Fitting a nanobody to a BFN domain-containing protein from Chlamydiota

This site on a Chlamydiota BFN domain-containing protein mixes oily side chains with exposed backbone, amides and charges. A binder has to cover the nonpolar surface while giving partners to the polar groups it takes out of water.

Target sequence: MQSELIQLNFDKIMQTRSYTVVILGTAEKRFAVYTDPQIGKTLQMFLTEAERLRPLTHDLIDKIFNGLDISVKQVVINDVQDTIYFARLFLEQNIGEMKHILEIDARPSDCLTLALMNNAPVYCTKEVLEKTIAVEE

Starting nanobody: QVQLVESGGGLVQAGGSLRLSCAASGYTFRIKSMGWYRQAPGKERELVAGIDSFSGSTYYADSVKGRFTISRDNAKNTVYLQMNSLKPEDTAVYYCAAVRVLSKGPAYWGQGTQVTVSS

In silico complex, binder last:
Amino acid sequence: MQSELIQLNFDKIMQTRSYTVVILGTAEKRFAVYTDPQIGKTLQMFLTEAERLRPLTHDLIDKIFNGLDISVKQVVINDVQDTIYFARLFLEQNIGEMKHILEIDARPSDCLTLALMNNAPVYCTKEVLEKTIAVEE
Amino acid sequence: QVQLVESGGGLVQAGGSLRLSCAASGYTFRIKSMGWYRQAPGKERELVAGIDSFSGSTYYADSVKGRFTISRDNAKNTVYLQMNSLKPEDTAVYYCAAVRVLSKGPAYWGQGTQVTVSS
Repeated sequence: MQSELIQLNFDKIMQTRSYTVVILGTAEKRFAVYTDPQIGKTLQMFLTEAERLRPLTHDLIDKIFNGLDISVKQVVINDVQDTIYFARLFLEQNIGEMKHILEIDARPSDCLTLALMNNAPVYCTKEVLEKTIAVEE
Repeated sequence: QVQLVESGGGLVQAGGSLRLSCAASGYTFRIKSMGWYRQAPGKERELVAGIDSFSGSTYYADSVKGRFTISRDNAKNTVYLQMNSLKPEDTAVYYCAAVRVLSKGPAYWGQGTQVTVSS
């Protein structure tokens, strides 16, 4: 993959009864990623740093990463087919003096959650940005 | 996680101009807006100007409208405050601030830069 990466910012999240809309982009172009309401609620909790009585699934994942010396390096939204976006989660694990890079296919919503928790940058490819339907304010 | 570094403060005579800069570094993914606050001795910190990261919409306090202009360089994650026609009443420590998505107020603050306007 030689594609140019475009760094994204999080604009807003809008919840409905049927789905959640996450708006990402740059100052020049924004686009919508749709996800189910439960995952949207989870994203919103991490965005507001809401206190949680019990760890959520993403908290569990983060604890496993820490225990295995895995860091979240970046997220890349690397494809869109119709209205369905695909993302890659880039992880780095240190085992002794060796560094292992893992690139994992995952839902954009899970990748965004882990990126927020770990302060990891979020990108899309130039090709994805060109294919998106722009969202206006 | 986000560092804000101000520059451009100093001493200037009334009627003069100064340009403040604030560079943001670190994790900027969730920054919704940036702006400038000021605090004069013995007074509460007040919002002077703000700019939204996506729309570019601006806000100005009434006391600075027409004299101050906020702008943003997206490539540098930097905001600027051009201060013209300065008055002694503008003397204060000026703080850069950033607001996160879904936060109620500024989450990050710079250390401040002194602006002193002599009569």

All structures here are computed, and every verdict on binding comes from a prediction about the interface rather than a measurement. Residues are numbered sequentially along each chain, not by an antibody scheme. Every change is in the binder, whose binding loops are CDR1, CDR2 and CDR3. Each design is built from and compared with the working design, meaning the best so far.

Design 1. Q: What follows from valine in place of Arg30 (CDR1), methionine in place of Phe54 (CDR2) and threonine in place of Val99 (CDR3)? A: The modelled interface improves, and all three are kept. Val30 gives up arginine's salt bridge to target Glu49 and only grazes target Leu47 and Leu116. Flexible Met54 keeps most of the ring's contacts but leaves target Phe10, while position 99 still has no steady partner. Elsewhere, binder Phe29 reaches target Leu112, and binder Lys32 and Arg100 hydrogen-bond to the target backbone at Asp11 and Leu47, respectively, perhaps outweighing the losses.

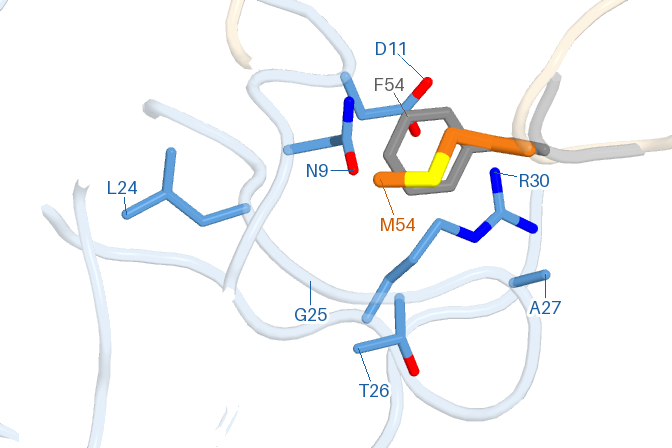
Methionine (orange) in place of Phe54 (gray), with target residues including Asn9, Asp11 and Arg30 in blue. The close-ups each come from a single predicted structure, whose polar contacts are dashed; the text counts only contacts that most of the models share.

Design 2. Q: What about isoleucine in place of Thr28 (CDR1) and phenylalanine in place of Leu102 (CDR3)? A: The pair is expected to enhance affinity and is carried forward. Ile28 keeps the backbone hydrogen bond to target Asn9 and adds packing against target Gln7. Phe102 trades target Ile13 and Gln44 for Phe10, plausibly a good aromatic partner, while staying on Leu47 and Thr48. Binder Gly26 and framework Asn74 gain hydrogen bonds to target Gln7 and Glu28, respectively, although binder Tyr27 loses its bonds to the target backbone.

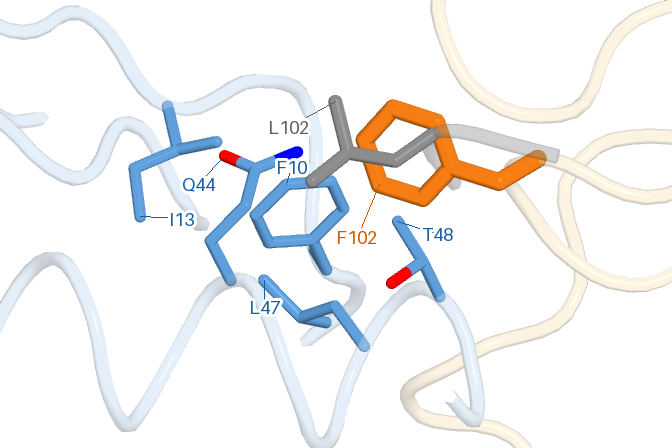
Phenylalanine in place of Leu102, with target Phe10, Ile13, Gln44, Leu47 and Thr48.

Design 3. Q: How do histidine in place of Tyr27 (CDR1) and threonine in place of Ser53 (CDR2) fare? A: This version comes out ahead in the prediction and becomes the working design. His27 lies against target Leu116, Asn119 and Ala120 as tyrosine does, but its smaller ring also hydrogen-bonds to the Ala120 backbone. Ser53 only brushes target Ala27, whereas threonine, with its extra methyl, rests on target Asn9. Either gain could contribute.

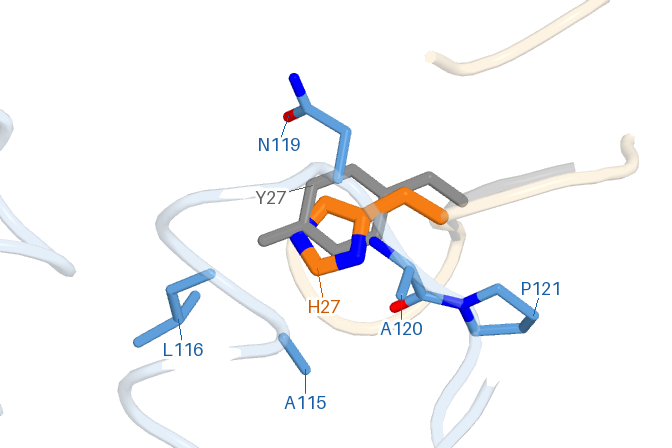
Histidine in place of Tyr27, with target Leu116, Asn119 and Ala120.

Design 4. Q: What happens with tyrosine in place of Ile28, leucine in place of Ile31 (CDR1) and isoleucine in place of Val101 (CDR3)? A: The set is predicted to be severely damaging, and no reliable binding arrangement emerges. The original residues meet target Gln7, Asn9 (lightly) and Phe10, respectively. Added bulk may crowd this stretch, but there are no new contacts to check.

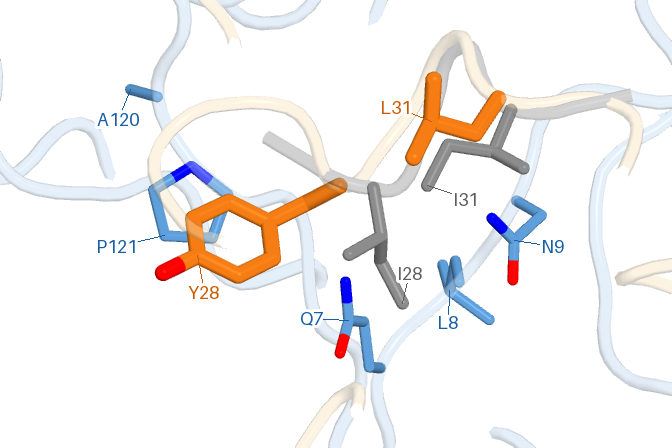
Tyrosine in place of Ile28 and leucine in place of Ile31, with target Gln7, Leu8 and Asn9.

Design 5. Q: What do isoleucine in place of Thr53 and methionine in place of Phe102 do? A: The modelled interface deteriorates sharply. Ile53 lacks threonine's hydroxyl and only skims target Asn9. Met102 leaves target Phe10 for Ile13 and Gln44, reproducing the earlier leucine's contacts, which suggests that reaching Phe10 takes a ring. Binder Phe29 also loses target Leu112.

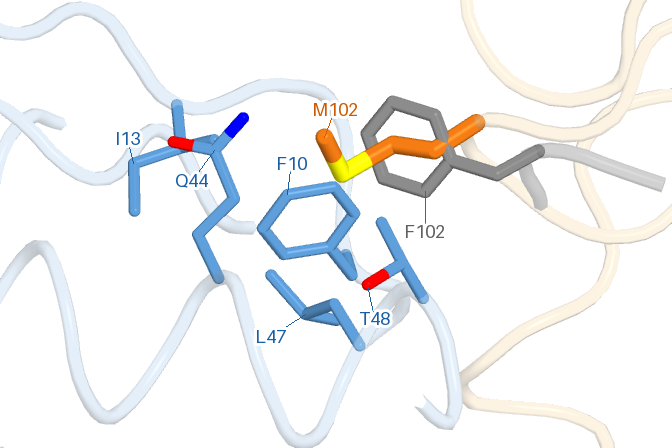
Methionine in place of Phe102, with target Phe10, Ile13 and Gln44.

Design 6. Q: What about isoleucine in place of Val30 and arginine in place of Thr53? A: Together they are expected to reduce affinity greatly. Position 30 remains marginal, and Arg53 exchanges threonine's packing on target Asn9 for glancing contact with Asn9 and Ala27. A long, charged chain may fit poorly here, though these small differences do not explain so large a loss.

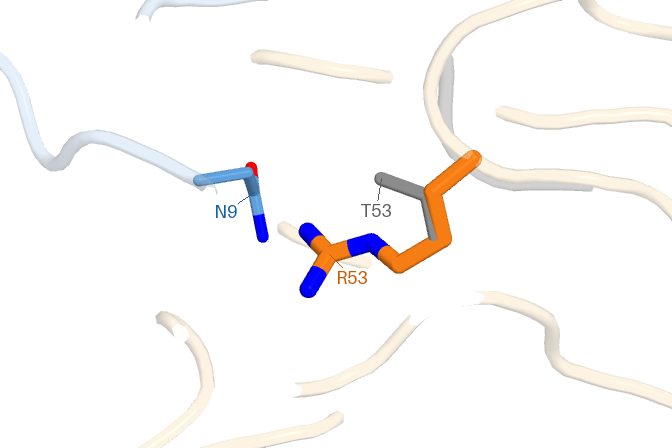
Arginine in place of Thr53, with target Asn9.

Design 7. Q: What follows from arginine in place of Phe29 (CDR1) and serine in place of Arg100 (CDR3)? A: The design comes out far behind in the prediction. Phe29 sits among target Leu8, Phe10, Leu24, Leu112, Leu116 and Val122, with a backbone-to-backbone hydrogen bond to Phe10. Arg29 instead lies by target Asn119, Ala120 and Pro121, presumably because burying charge in an oily pocket is costly, and the nanobody shifts. Short Ser100 forfeits the salt bridge to target Glu49 and the hydrogen bonds to the target backbone at Phe46 and Leu47.

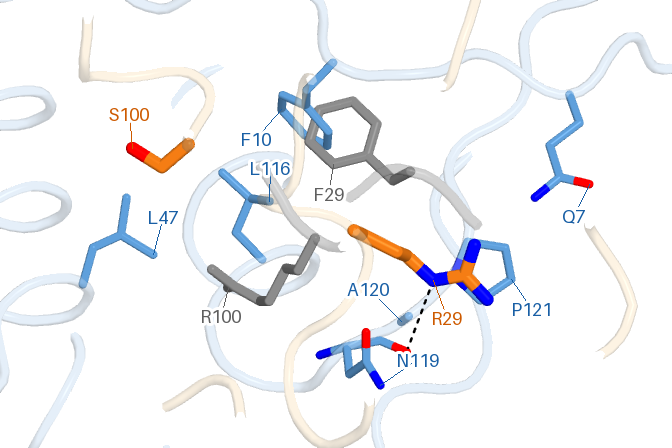
Arginine in place of Phe29 and serine in place of Arg100, with target Phe10, Leu47 and Asn119.

Design 8. Q: How do threonine in place of Ile28 and leucine in place of Val101 fare? A: They are predicted to be highly damaging, leaving the nanobody's position uncertain. Ile28's packing on target Gln7 and Val101's on target Phe10 are both at stake. Threonine is accommodated in the starting design, so its return is not an obvious explanation by itself.

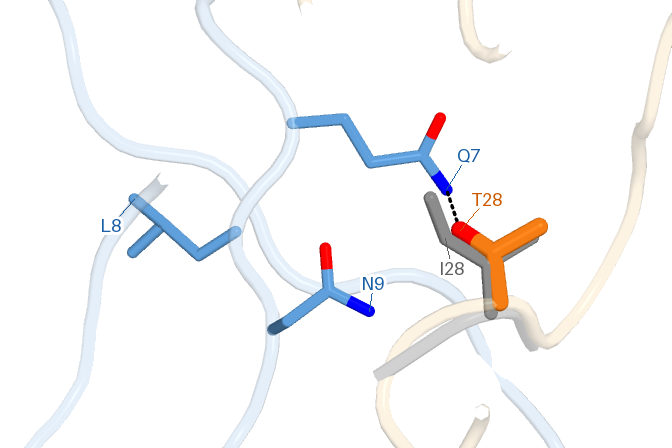
Threonine in place of Ile28, with target Gln7, Leu8 and Asn9.

Design 9. Q: What happens with glutamine in place of Gly26 (CDR1), valine in place of Ile31 and tyrosine in place of Phe102? A: The modelled interface deteriorates greatly. Tyr102 keeps the ring's contacts and adds a hydrogen bond to the backbone of target Ile13, while position 31 still grazes target Asn9. However, position 26 now bonds to target Asn119 instead of Gln7, and binder His27 leaves target Leu116, Asn119 and Ala120 for Gln7 and Leu8. This CDR1 rearrangement may cost more than the new bond supplies.

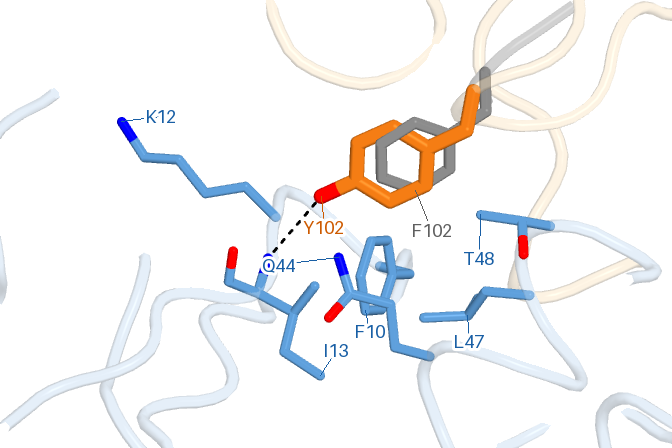
Tyrosine in place of Phe102, with target Phe10, Ile13 and Leu47.

Design 10. Q: What do valine in place of Ile28 and tryptophan in place of Phe29 do? A: They are expected to reduce affinity substantially. Shorter Val28 hardly reaches target Gln7 and Asn9. Trp29 holds much of the pocket and the backbone bond to target Phe10, gaining Leu47 but losing Leu8 and Asn9. The larger ring may displace its neighbours, since binder Gly26 and His27 lose their bonds to target Gln7 and Ala120, although His27 finds other partners.

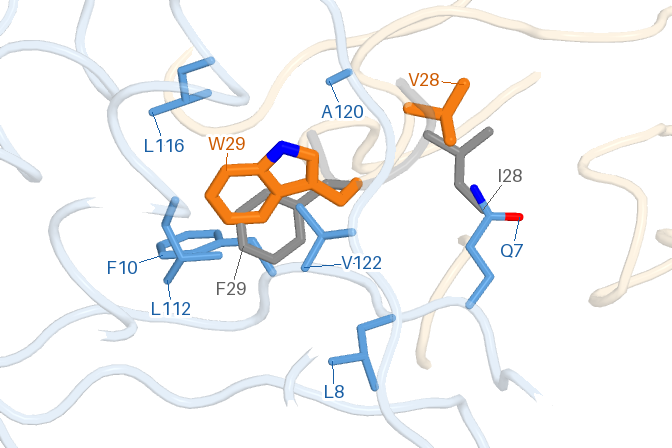
Tryptophan in place of Phe29 and valine in place of Ile28, with target Gln7, Phe10 and Leu116.

Design 11. Q: What about leucine in place of Ile28 and threonine in place of Ser55 (CDR2)? A: This design comes out behind in the prediction. Leu28 preserves the packing on target Gln7 and the backbone bond to target Asn9, and position 55 still only brushes target Arg30. The contacts do not account for the decline.

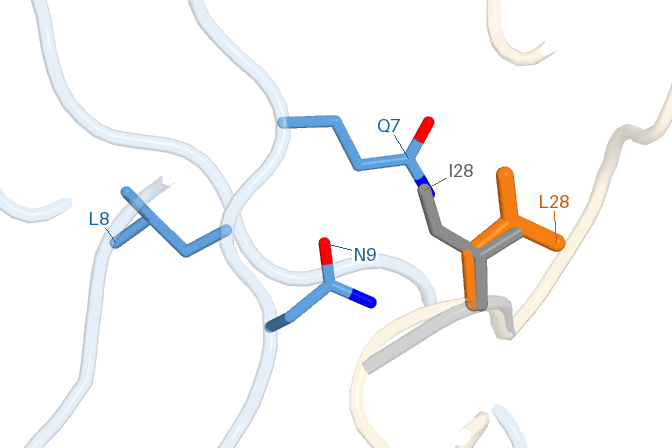
Leucine in place of Ile28, with target Gln7, Leu8 and Asn9.

Design 12. Q: What follows from glutamine in place of Ser55 and leucine in place of Val101? A: The combination is predicted to be very damaging. Longer Gln55 adds only faint contacts with target Asp11 and Glu137, and Leu101 meets target Phe10 as valine does, so the cause is unclear. Leu101 also appears in design 8, hinting that valine's compact shape matters, but neither design isolates it.

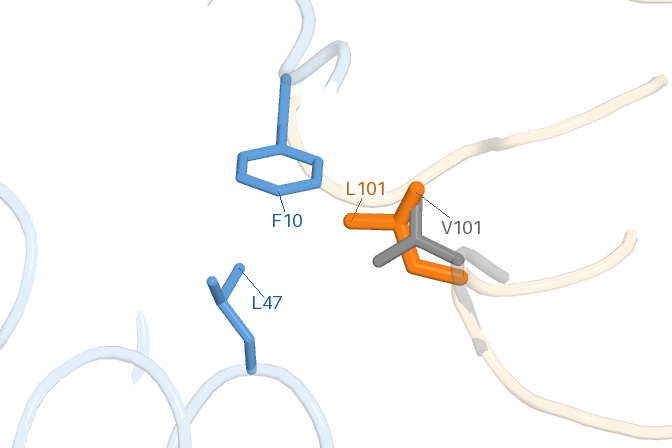
Leucine in place of Val101, with target Phe10 and Leu47.

Design 13. Q: How do leucine in place of Phe29 and threonine in place of Ser55 fare? A: In the prediction they come out far behind, without a dependable placement on the target. Leucine is oily but may underfill the pocket around target Leu24 and Leu112. The milder loss in design 11, which shares the peripheral Thr55, fits that reading without proving it.

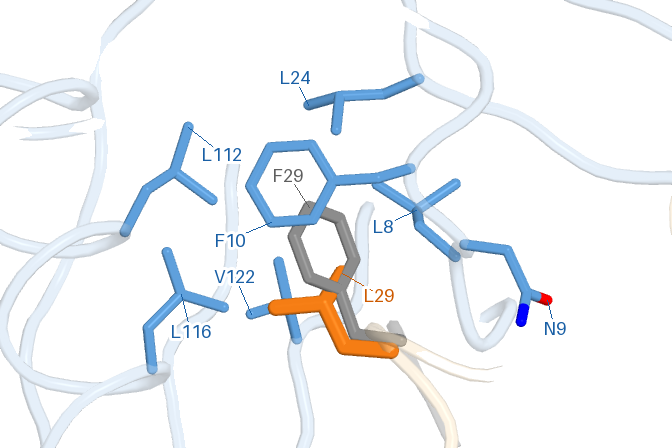
Leucine in place of Phe29, with target Phe10, Leu24, Leu112 and Val122.

Design 14. Q: What happens with asparagine in place of Ile28, leucine in place of Ile31 and asparagine in place of Phe102? A: These changes are expected to reduce affinity sharply, and the complex cannot be modelled with confidence. Small polar amides probably cannot replace isoleucine's packing on target Gln7 or the ring's cover of target Phe10 and Leu47.

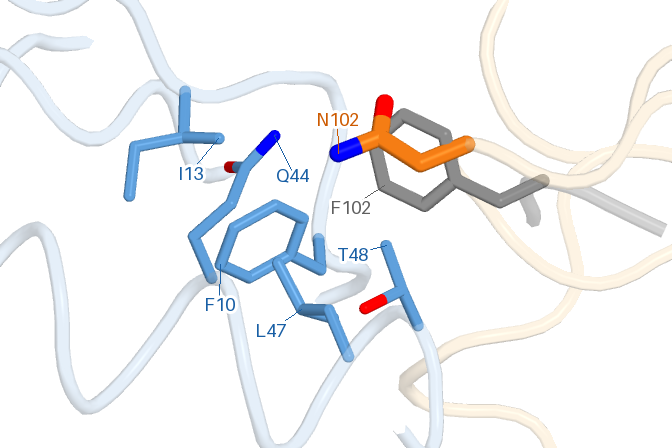
Asparagine in place of Phe102, with target Phe10, Leu47 and Thr48.

Design 15. Q: What do leucine in place of Thr53, serine in place of Arg100 and tryptophan in place of Val101 do? A: They are predicted to be strongly damaging, with no trustworthy structure to inspect. Serine cannot form the salt bridge to target Glu49, tryptophan may crowd target Phe10, and leucine may fit poorly against target Asn9. Their effects cannot be separated.

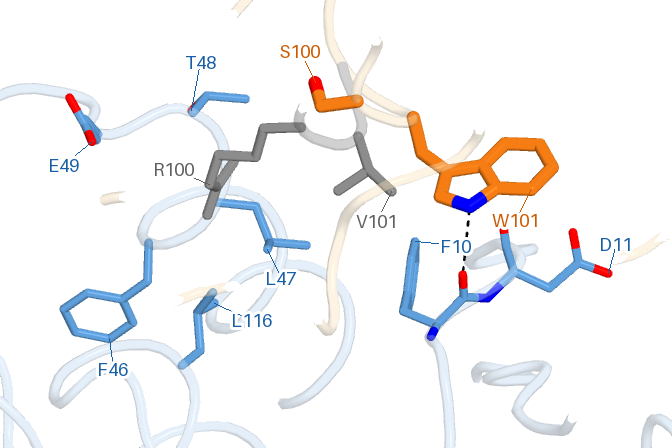
Tryptophan in place of Val101 and serine in place of Arg100, with target Phe10, Leu47 and Glu49.

Design 16. Q: What about arginine in place of Gly26 and serine in place of Phe29? A: The pair comes out far behind in the prediction, and its docking is unresolved. Small, polar serine would probably leave the target's oily pocket unfilled. Arginine has less backbone freedom than glycine and may disturb the bond to target Gln7.

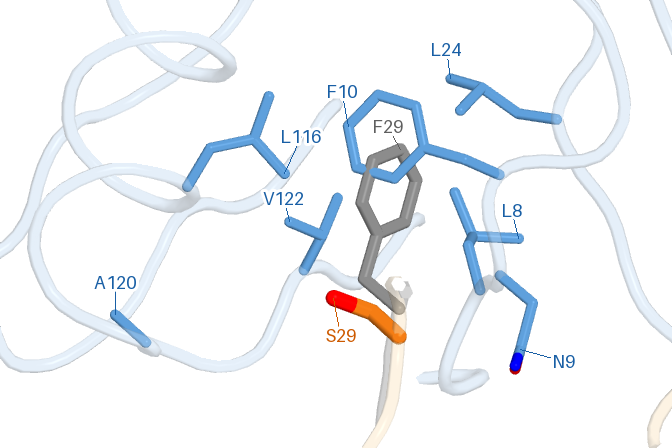
Serine in place of Phe29, with target Leu8, Phe10, Leu24 and Leu116.

Design 17. Q: What follows from proline in place of Gly26, isoleucine in place of Phe29 and tryptophan in place of Met54? A: The modelled interface deteriorates severely. Pro26, which has no backbone NH, loses the bond to target Gln7 and lies against target Pro121. Ile29 keeps the backbone bond to target Phe10 but falls short of Leu24 and Leu112, and binder His27 loses its bond to target Ala120. Trp54 adds packing and a hydrogen bond at target Phe10, apparently too little to compensate.

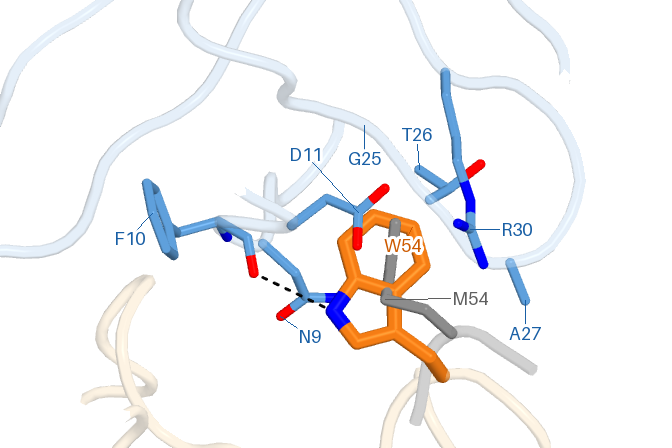
Tryptophan in place of Met54, with target Asn9, Phe10, Asp11 and Arg30.

The best overall is design 3, which comes out far ahead of the start in the prediction and has a confidently modelled interface. It carries His27, Ile28, Val30, Thr53, Met54, Thr99 and Phe102.

Final sequence: QVQLVESGGGLVQAGGSLRLSCAASGHIFVIKSMGWYRQAPGKERELVAGIDTMSGSTYYADSVKGRFTISRDNAKNTVYLQMNSLKPEDTAVYYCAATRVFSKGPAYWGQGTQVTVSS

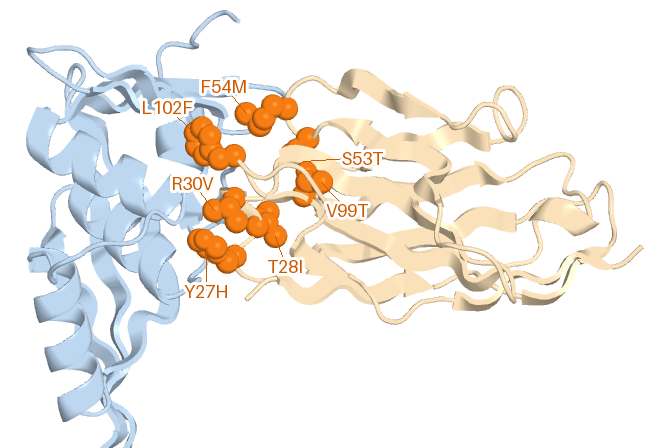
The final complex, with the target pale blue, the binder pale orange and side chains that differ from the start as orange spheres.

Because the changes come in groups, preferences at single positions are inferences. In CDR1, the predictions favor phenylalanine at 29, filling the target's hydrophobic pocket and pairing with the backbone of target Phe10. Beside it, they favor glycine at 26 and isoleucine at 28 along target Gln7 and Asn9, with histidine at 27 bonding to target Ala120.

In CDR3, they favor arginine at 100 for target Glu49 and the nearby backbone, then compact valine at 101 and phenylalanine at 102 against target Phe10. Small threonine at 53 and flexible methionine at 54 cover target Asn9, while framework Asn74 bonds to target Glu28. The predictions disfavor designs with charged, smaller or larger residues at 29, extra bulk at 53 or 101, or replacements for Gly26 or Arg100, as well as those that gain contacts elsewhere while unsettling CDR1.